Editing a minibinder against a RelE/ParE family toxin

The starting design is a 94-residue minibinder that lays a loop and a helix against its target, a bacterial RelE/ParE family toxin from a type II toxin-antitoxin system.

Target sequence: MRLEFNRQAASDISQIMDYYEGVAGEQLADEFYSELQAYLRKAADSPQKYSIREHGLRQVQLEKFPYHFLFRIVDDNTVRILVVRHHSRRPSLGLHRR

Starting binder: QDFDFGLNFDIEDDLSEETLKRYRKIQKQFEEYKENGLSPSSESLKAAVKLFKEIRDNPELPEATRGAARLALRMLRRYFRKNKLDKAFLALFQ

The binder's opening loop follows the target's first strand, where binder Asn8 and Asp10 form backbone hydrogen bonds with target Phe5. The binder's third helix runs across the target's helical face, covering target Ala10, Ile13, Met17 and Tyr33 and offering arginines to nearby acidic residues. All structures and effects on binding here are computed predictions, not measurements. Each trial edits the best design so far, called the template.

The first trial is G6V+A64Y+T65K. Binder Gly6 grazes target Phe5, Ala64 rests against target Arg7 and Gln8, and Thr65 brushes that arginine. True or false: this variant binds less tightly than the template? True, it is predicted to bind less tightly, and the edits are dropped. Tyr64 hydrogen-bonds to target Arg7 but leaves Gln8, while Val6 and Lys65 find no lasting partner. Binder Asp10 loses its backbone hydrogen bond to target Arg7, which may contribute.

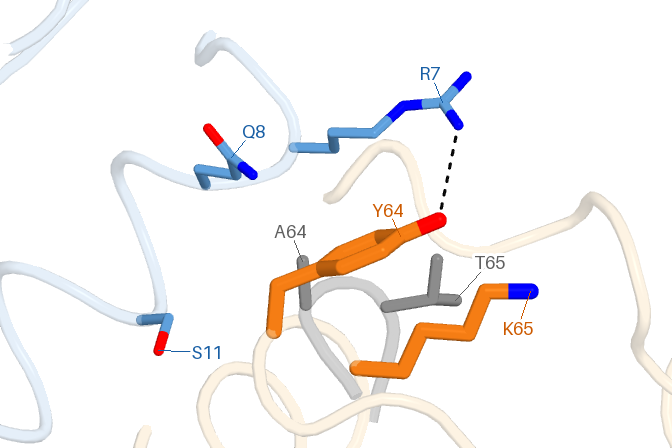
A64Y+T65K is shown near target Arg7, Gln8 and Ser11, with old side chains gray, new ones orange and target residues blue. Throughout, dashed lines are the polar contacts of just the one model drawn; a bond that most other predictions lack is treated as absent in the text.

Binder Arg81 forms salt bridges with target Glu26 and Asp30. Is R81Y an upgrade over the template? No, it is predicted to be a sideways move, and the template stays. The tyrosine makes no stable contact, while binder Asp2 gains a salt bridge to target Arg41. Either the lost bridges matter little or the new one offsets them.

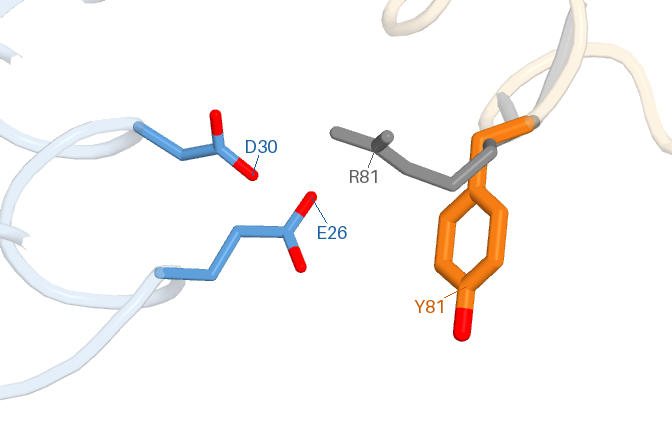
R81Y is shown with target Glu26 and Asp30.

In G6L+T65D+L71I, binder Gly6 and Thr65 start at the fringe of the interface, and Leu71 lies against target Ala10 and Ile13. What do these edits do to affinity? They lower it in the prediction and are discarded. Ile71 keeps the leucine's partners and adds target Ser14, Leu6 has no lasting contact, and Asp65 only skims target Arg7. These contacts do not explain the decline.

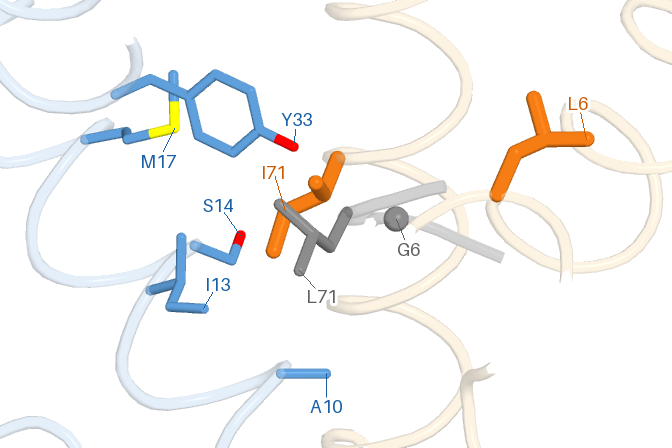
G6L+L71I is shown with target Ala10, Ile13, Ser14, Met17 and Tyr33.

L71F alone replaces that same leucine over target Ala10 and Ile13. How does it change affinity? It probably raises it, by the computation, and this variant becomes the template. Phe71 keeps both contacts and also reaches target Tyr33, so the larger aromatic side chain likely fills this nonpolar patch better. Elsewhere, binder Asp10 and Thr65 gain hydrogen bonds to target Asn6 and Arg7, respectively.

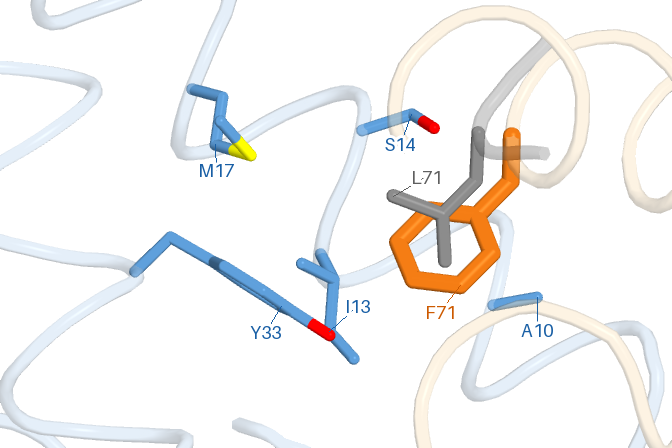
L71F is shown with target Ala10, Ile13, Ser14, Met17 and Tyr33.

Next comes E31P+A68Q+F71M. Binder Glu31 pairs with target Arg2, Ala68 lightly meets target Arg7 and Ala10, and Phe71 covers target Ala10, Ile13 and Tyr33. True or false: the variant binds less tightly than the template? True, modelled binding is weaker, so the template stands. The binder shifts, Pro31 loses the salt bridge, and Met71 lies against target Ser14, Met17 and Tyr33. Losing the ring could be responsible, as could putting proline in a helix.

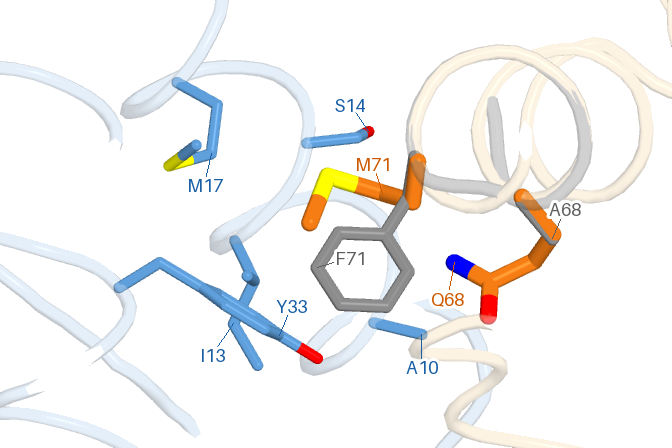
A68Q+F71M is shown near target Ala10, Ile13, Ser14, Met17 and Tyr33, with the old binder laid onto the new pose.

Binder Met75 sits against target Met17 and Tyr33, while binder Asp2 and Lys82 just reach target Gln37 and Ser34, respectively. Is D2E+M75F+K82H an upgrade? No, it is a predicted downgrade and is set aside. Glu2 gains a salt bridge to target Arg41, but Phe75 touches only target Tyr33 and His82 has no partner. A rigid ring may fit poorly at position 75, though the trial does not isolate it.

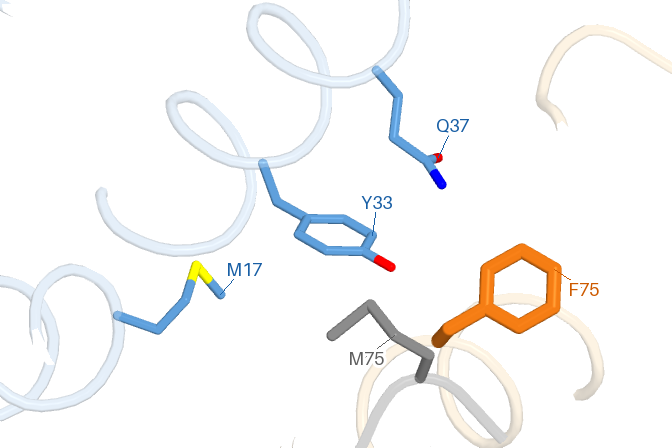
M75F is shown with target Met17, Tyr33 and Gln37.

Q1Y+D10H alters the opening loop. Binder Gln1 has no regular partner, whereas Asp10 hydrogen-bonds with target Phe5, Asn6 and Arg7 and forms a salt bridge with that arginine. What does the pair do to affinity? It lowers predicted affinity sharply and is rejected. Tyr1 meets target Arg41. His10 turns to target Glu4 and Arg80, keeping only a backbone hydrogen bond to Arg7 from the old network. Losing that network is the likeliest cause.

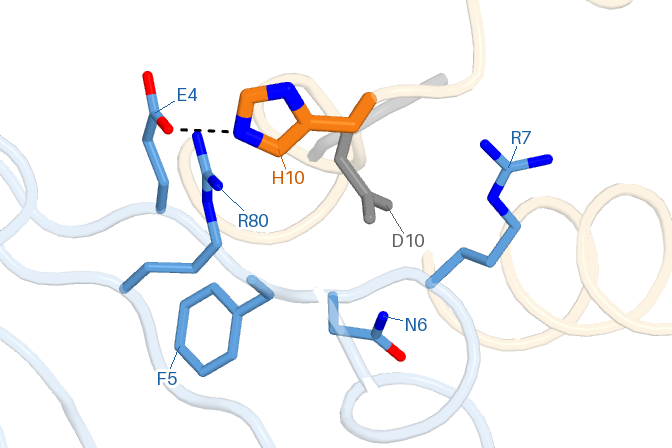
D10H is shown with target Glu4, Phe5, Asn6, Arg7 and Arg80.

Binder Phe9 nestles against target Phe5 and Ala10, and binder Ala64 against target Arg7. How does F9Y+A64E change affinity? The computation says it probably lowers it, so neither edit is kept. Tyr9 has the same partners, and Glu64 touches target Arg7 and Gln8 without forming a salt bridge. The contacts give no clear cause, although burying either new polar group could carry a cost.

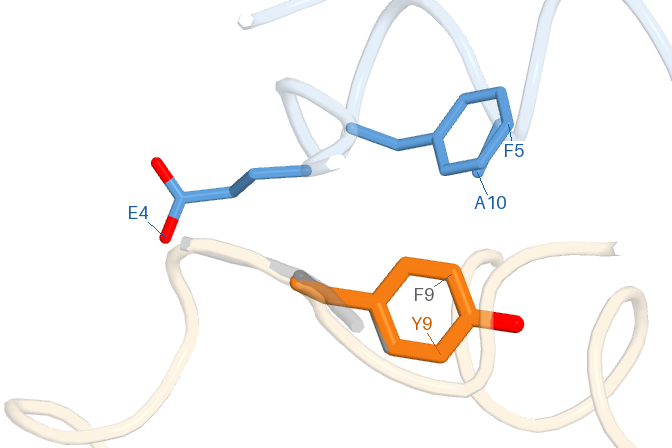
F9Y is shown with target Glu4, Phe5 and Ala10.

R74H+M75Q changes neighbors on the third helix. Binder Arg74 bridges to target Asp18 and Glu21, hydrogen-bonds to the Ser14 backbone and leans on Met17, while binder Met75 touches target Met17 and Tyr33. True or false: this variant binds less tightly? False; it is predicted to bind far more tightly and becomes the template. His74 lies against target Ser14 and Met17 and hydrogen-bonds to Asp18, while Gln75 both touches and hydrogen-bonds to target Tyr33. Close-fitting polar groups seem to suit this surface, though the credit belongs to the pair. The binder's own Phe5 loses contacts with target Leu3, Phe5 and Gln37, suggesting these are dispensable.

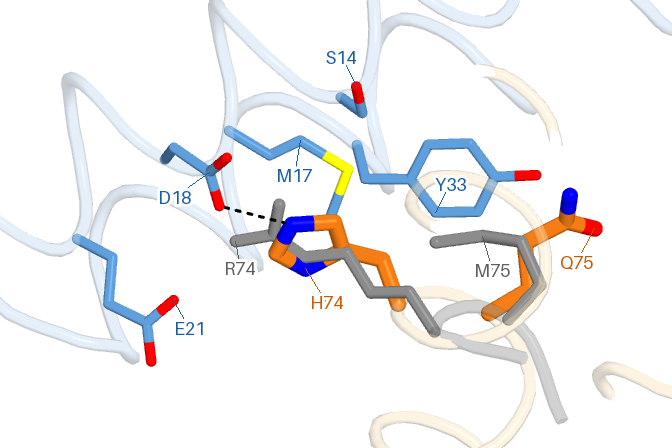
R74H+M75Q is shown with target Ser14, Met17, Asp18, Glu21 and Tyr33.

Binder Gly6 grazes target Phe5, Leu38 makes no lasting contact, and Arg70 only skims target Ser11, Ser14 and Asp18. Is G6N+L38E+R70N an upgrade? Yes, it is a predicted upgrade, and all three edits enter the template. Asn6 rests on target Phe5 and hydrogen-bonds to Tyr33, while Asn70 rests on target Ser14 and hydrogen-bonds to Asp18. Binder His74 also gains a bond to target Glu21. The asparagines plausibly help by turning glancing contacts into defined ones; Glu38 stays off the target, and its share is unknown.

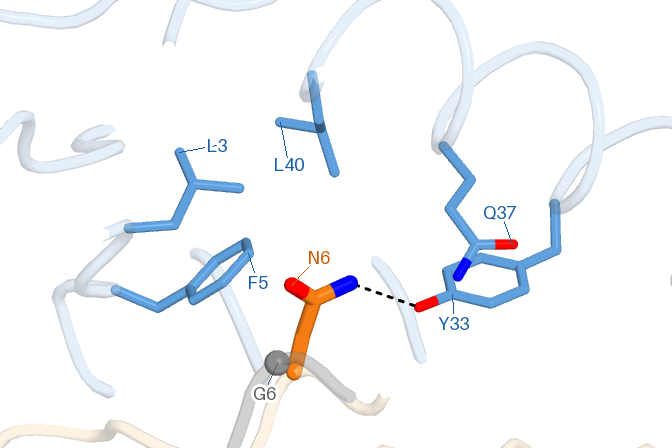
G6N is shown with target Leu3, Phe5, Tyr33, Gln37 and Leu40.

Lys46, on the binder's second helix, has no stable contact with the target. What does K46E do to affinity? It leaves predicted affinity about unchanged and is not adopted. Glu46 has no partner on the target either, which is probably why reversing the charge matters so little.

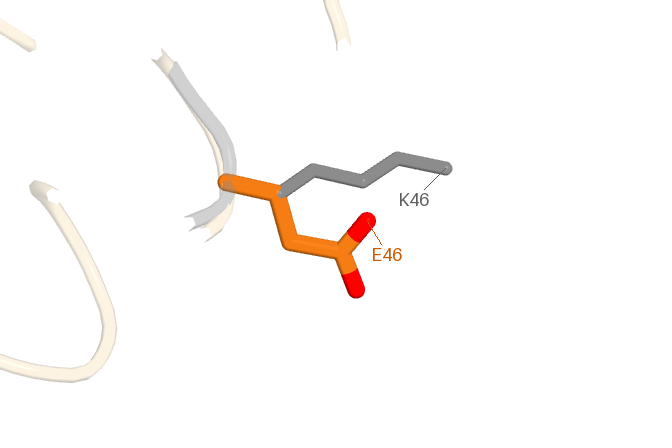
K46E is shown, with no target residue close enough to draw.

Binder Phe71 now touches target Phe5, Ala10, Ile13, Ser14 and Tyr33. How does F71L change affinity? It probably lowers it, according to the prediction, so phenylalanine stays. Leu71 no longer reaches target Phe5 or Ser14, and binder Asn6 loses its hydrogen bond to target Tyr33. Single edits in both directions now support the idea that the ring fills this patch better.

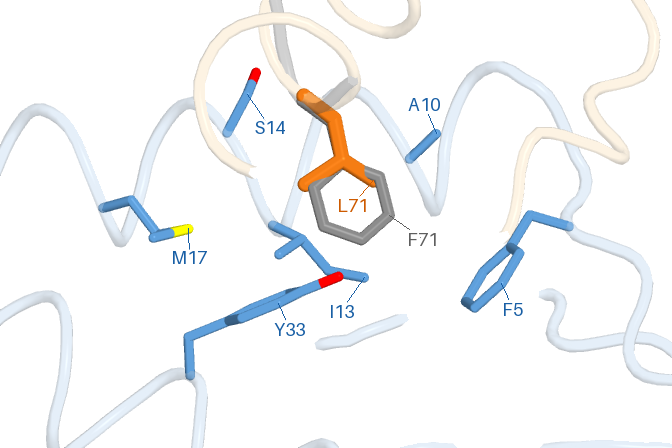
F71L is shown with target Phe5, Ala10, Ile13, Ser14, Met17 and Tyr33.

F3M+K34V replaces binder Phe3 in the opening loop and Lys34 in the first helix, neither in lasting contact with the target. True or false: the variant binds less tightly? False; modelled binding is roughly equal, and the template is retained. Neither new side chain engages the target, and a salt bridge from binder Glu31 to target Arg2 appears without evident benefit.

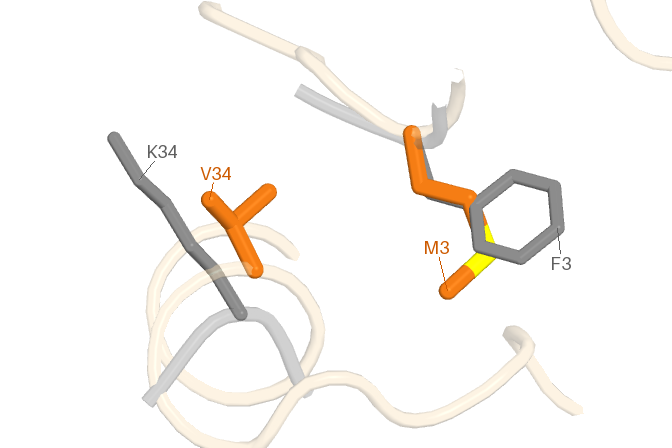
F3M+K34V is shown, with no target residue near enough to include.

Binder Phe9 lies against target Phe5 and Ala10. Is F9I an upgrade? No, it is a computed downgrade, and Phe9 remains. Ile9 keeps those partners and adds target Arg7, but binder Asp10 loosens its hold on target Asn6 and the Arg7 backbone, and the binder's Asn6 loses its bond to target Tyr33. A side chain branched so near the backbone may distort the loop.

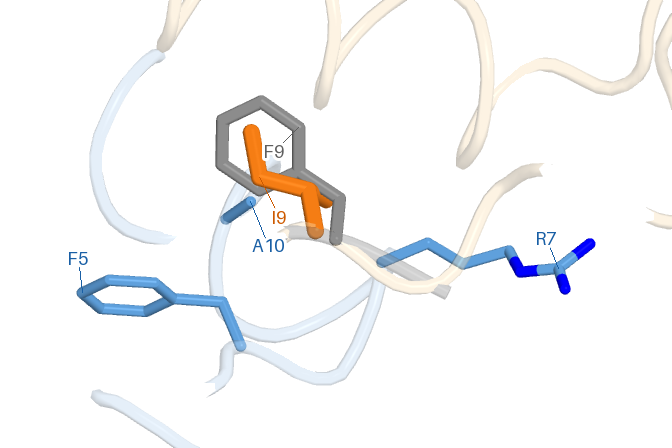
F9I is shown with target Phe5, Arg7 and Ala10.

Now consider N8I+D14N+R78E. Binder Asn8 hydrogen-bonds to target Arg2, Leu3 and Phe5 and rests on Glu4. Binder Asp14 pairs with target Arg7, and binder Arg78 lies along target Asp30 and Tyr33 while bonding to Ser34. What do the edits do to affinity? They lower it greatly in the prediction, and none is kept. Ile8 and Asn14 retain only faint contacts, and Glu78 puts a negative charge beside target Asp30. Lost polar bonds and charge repulsion could both contribute.

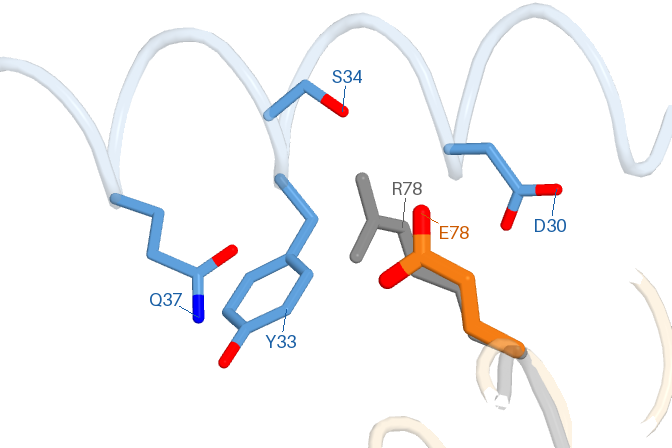
R78E is shown with target Asp30, Tyr33, Ser34 and Gln37.

Gln94, at the binder's C-terminus, has no regular contact with the target. How does Q94N change affinity? It probably leaves it unchanged, as computed, and the template stays. Asn94 is equally unengaged, so shortening the side chain likely alters nothing at the interface.

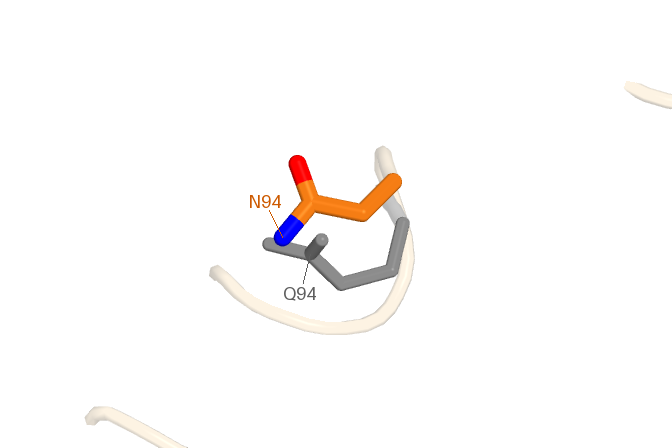
Q94N is shown, with no target residue within drawing range.

In E63K+D86P, binder Glu63 starts out brushing target Ser11, and binder Asp86 sits in a loop with no target partner. True or false: this variant binds less tightly? False; predicted binding is about equal, and the edits are left behind. Lys63 brushes the same serine and Pro86 makes no contact, so both positions appear peripheral.

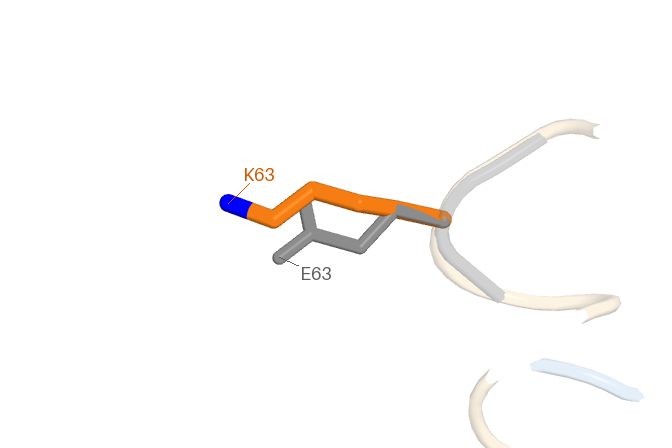
E63K is shown, with no target residue close enough to draw.

Binder Asn8 holds the target strand from Arg2 to Phe5, and binder Arg78 meets target Asp30, Tyr33 and Ser34. Is N8E+R78K an upgrade? No, it is a predicted downgrade and is dropped. Lys78 preserves the arginine's contacts. Glu8 forms a salt bridge with target Arg2, but gives up the hydrogen bond to the Leu3 backbone and sits near the like charge of Glu4. That makes position 8 the likelier cause, though it is not tested alone.

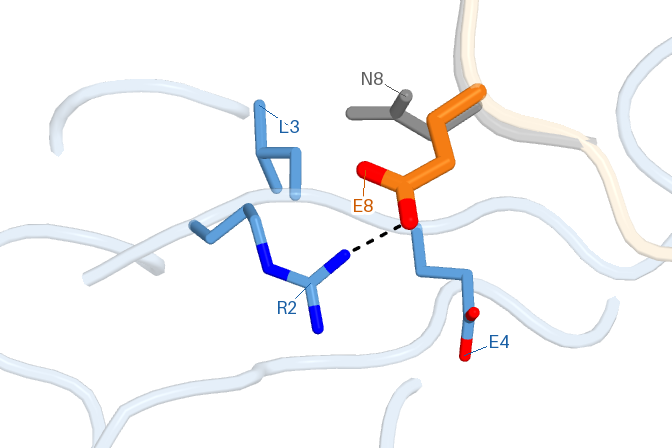
N8E is shown with target Arg2, Leu3 and Glu4.

Glu31, on the binder's first helix, has no persistent target contact in this template. What does E31N do to affinity? It leaves expected affinity about the same and is not carried forward. Asn31 makes no contact either, suggesting that the interface does not depend on this acid.

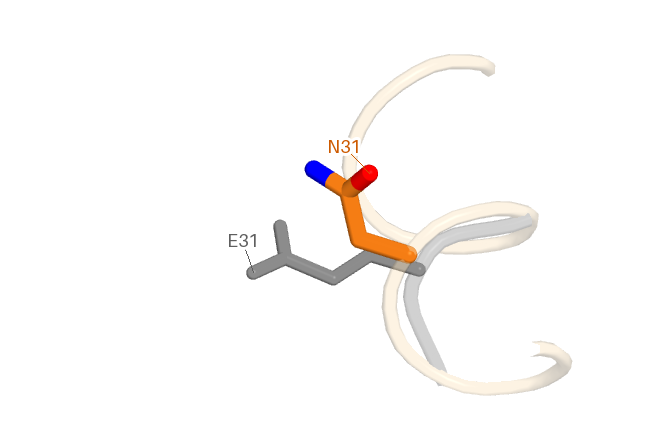
E31N is shown, with no target residue near enough to include.

The best design overall is the template set in the tenth trial, carrying G6N+L38E+R70N+L71F+R74H+M75Q. It is predicted to bind far better than the starting design, and its interface is modelled with confidence.

Final binder: QDFDFNLNFDIEDDLSEETLKRYRKIQKQFEEYKENGESPSSESLKAAVKLFKEIRDNPELPEATRGAANFALHQLRRYFRKNKLDKAFLALFQ

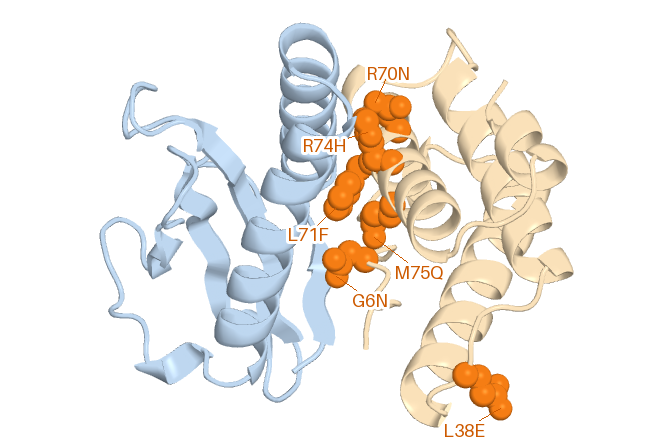
The whole final complex is shown with the target pale blue, the binder pale orange and the side chains that differ from the start as orange spheres.

Against this target, the predictions favor a binder whose loop hydrogen-bonds along the first strand while its helix covers the adjacent nonpolar patch. In the binder's loop, they favor a neutral amide at position 8, phenylalanine at 9, and aspartates at 10 and 14 facing target Arg7. On the helix, the clearest preference is for phenylalanine at 71, spanning target Phe5, Ala10, Ile13, Ser14 and Tyr33. Around it they favor modestly sized hydrogen-bonding side chains: binder Asn70 and His74 toward target Asp18, and binder Asn6 and Gln75 toward target Tyr33. Of these preferences, only those at 9 and 71 rest on single edits.

The predictions argue against swapping either phenylalanine for an aliphatic side chain and, less certainly, against disturbing binder Asp10 or placing acids beside target Glu4 and Asp30, where binder Asn8 and Arg78 are the safer choices. Trials confined to positions off the interface leave predicted binding much as it is.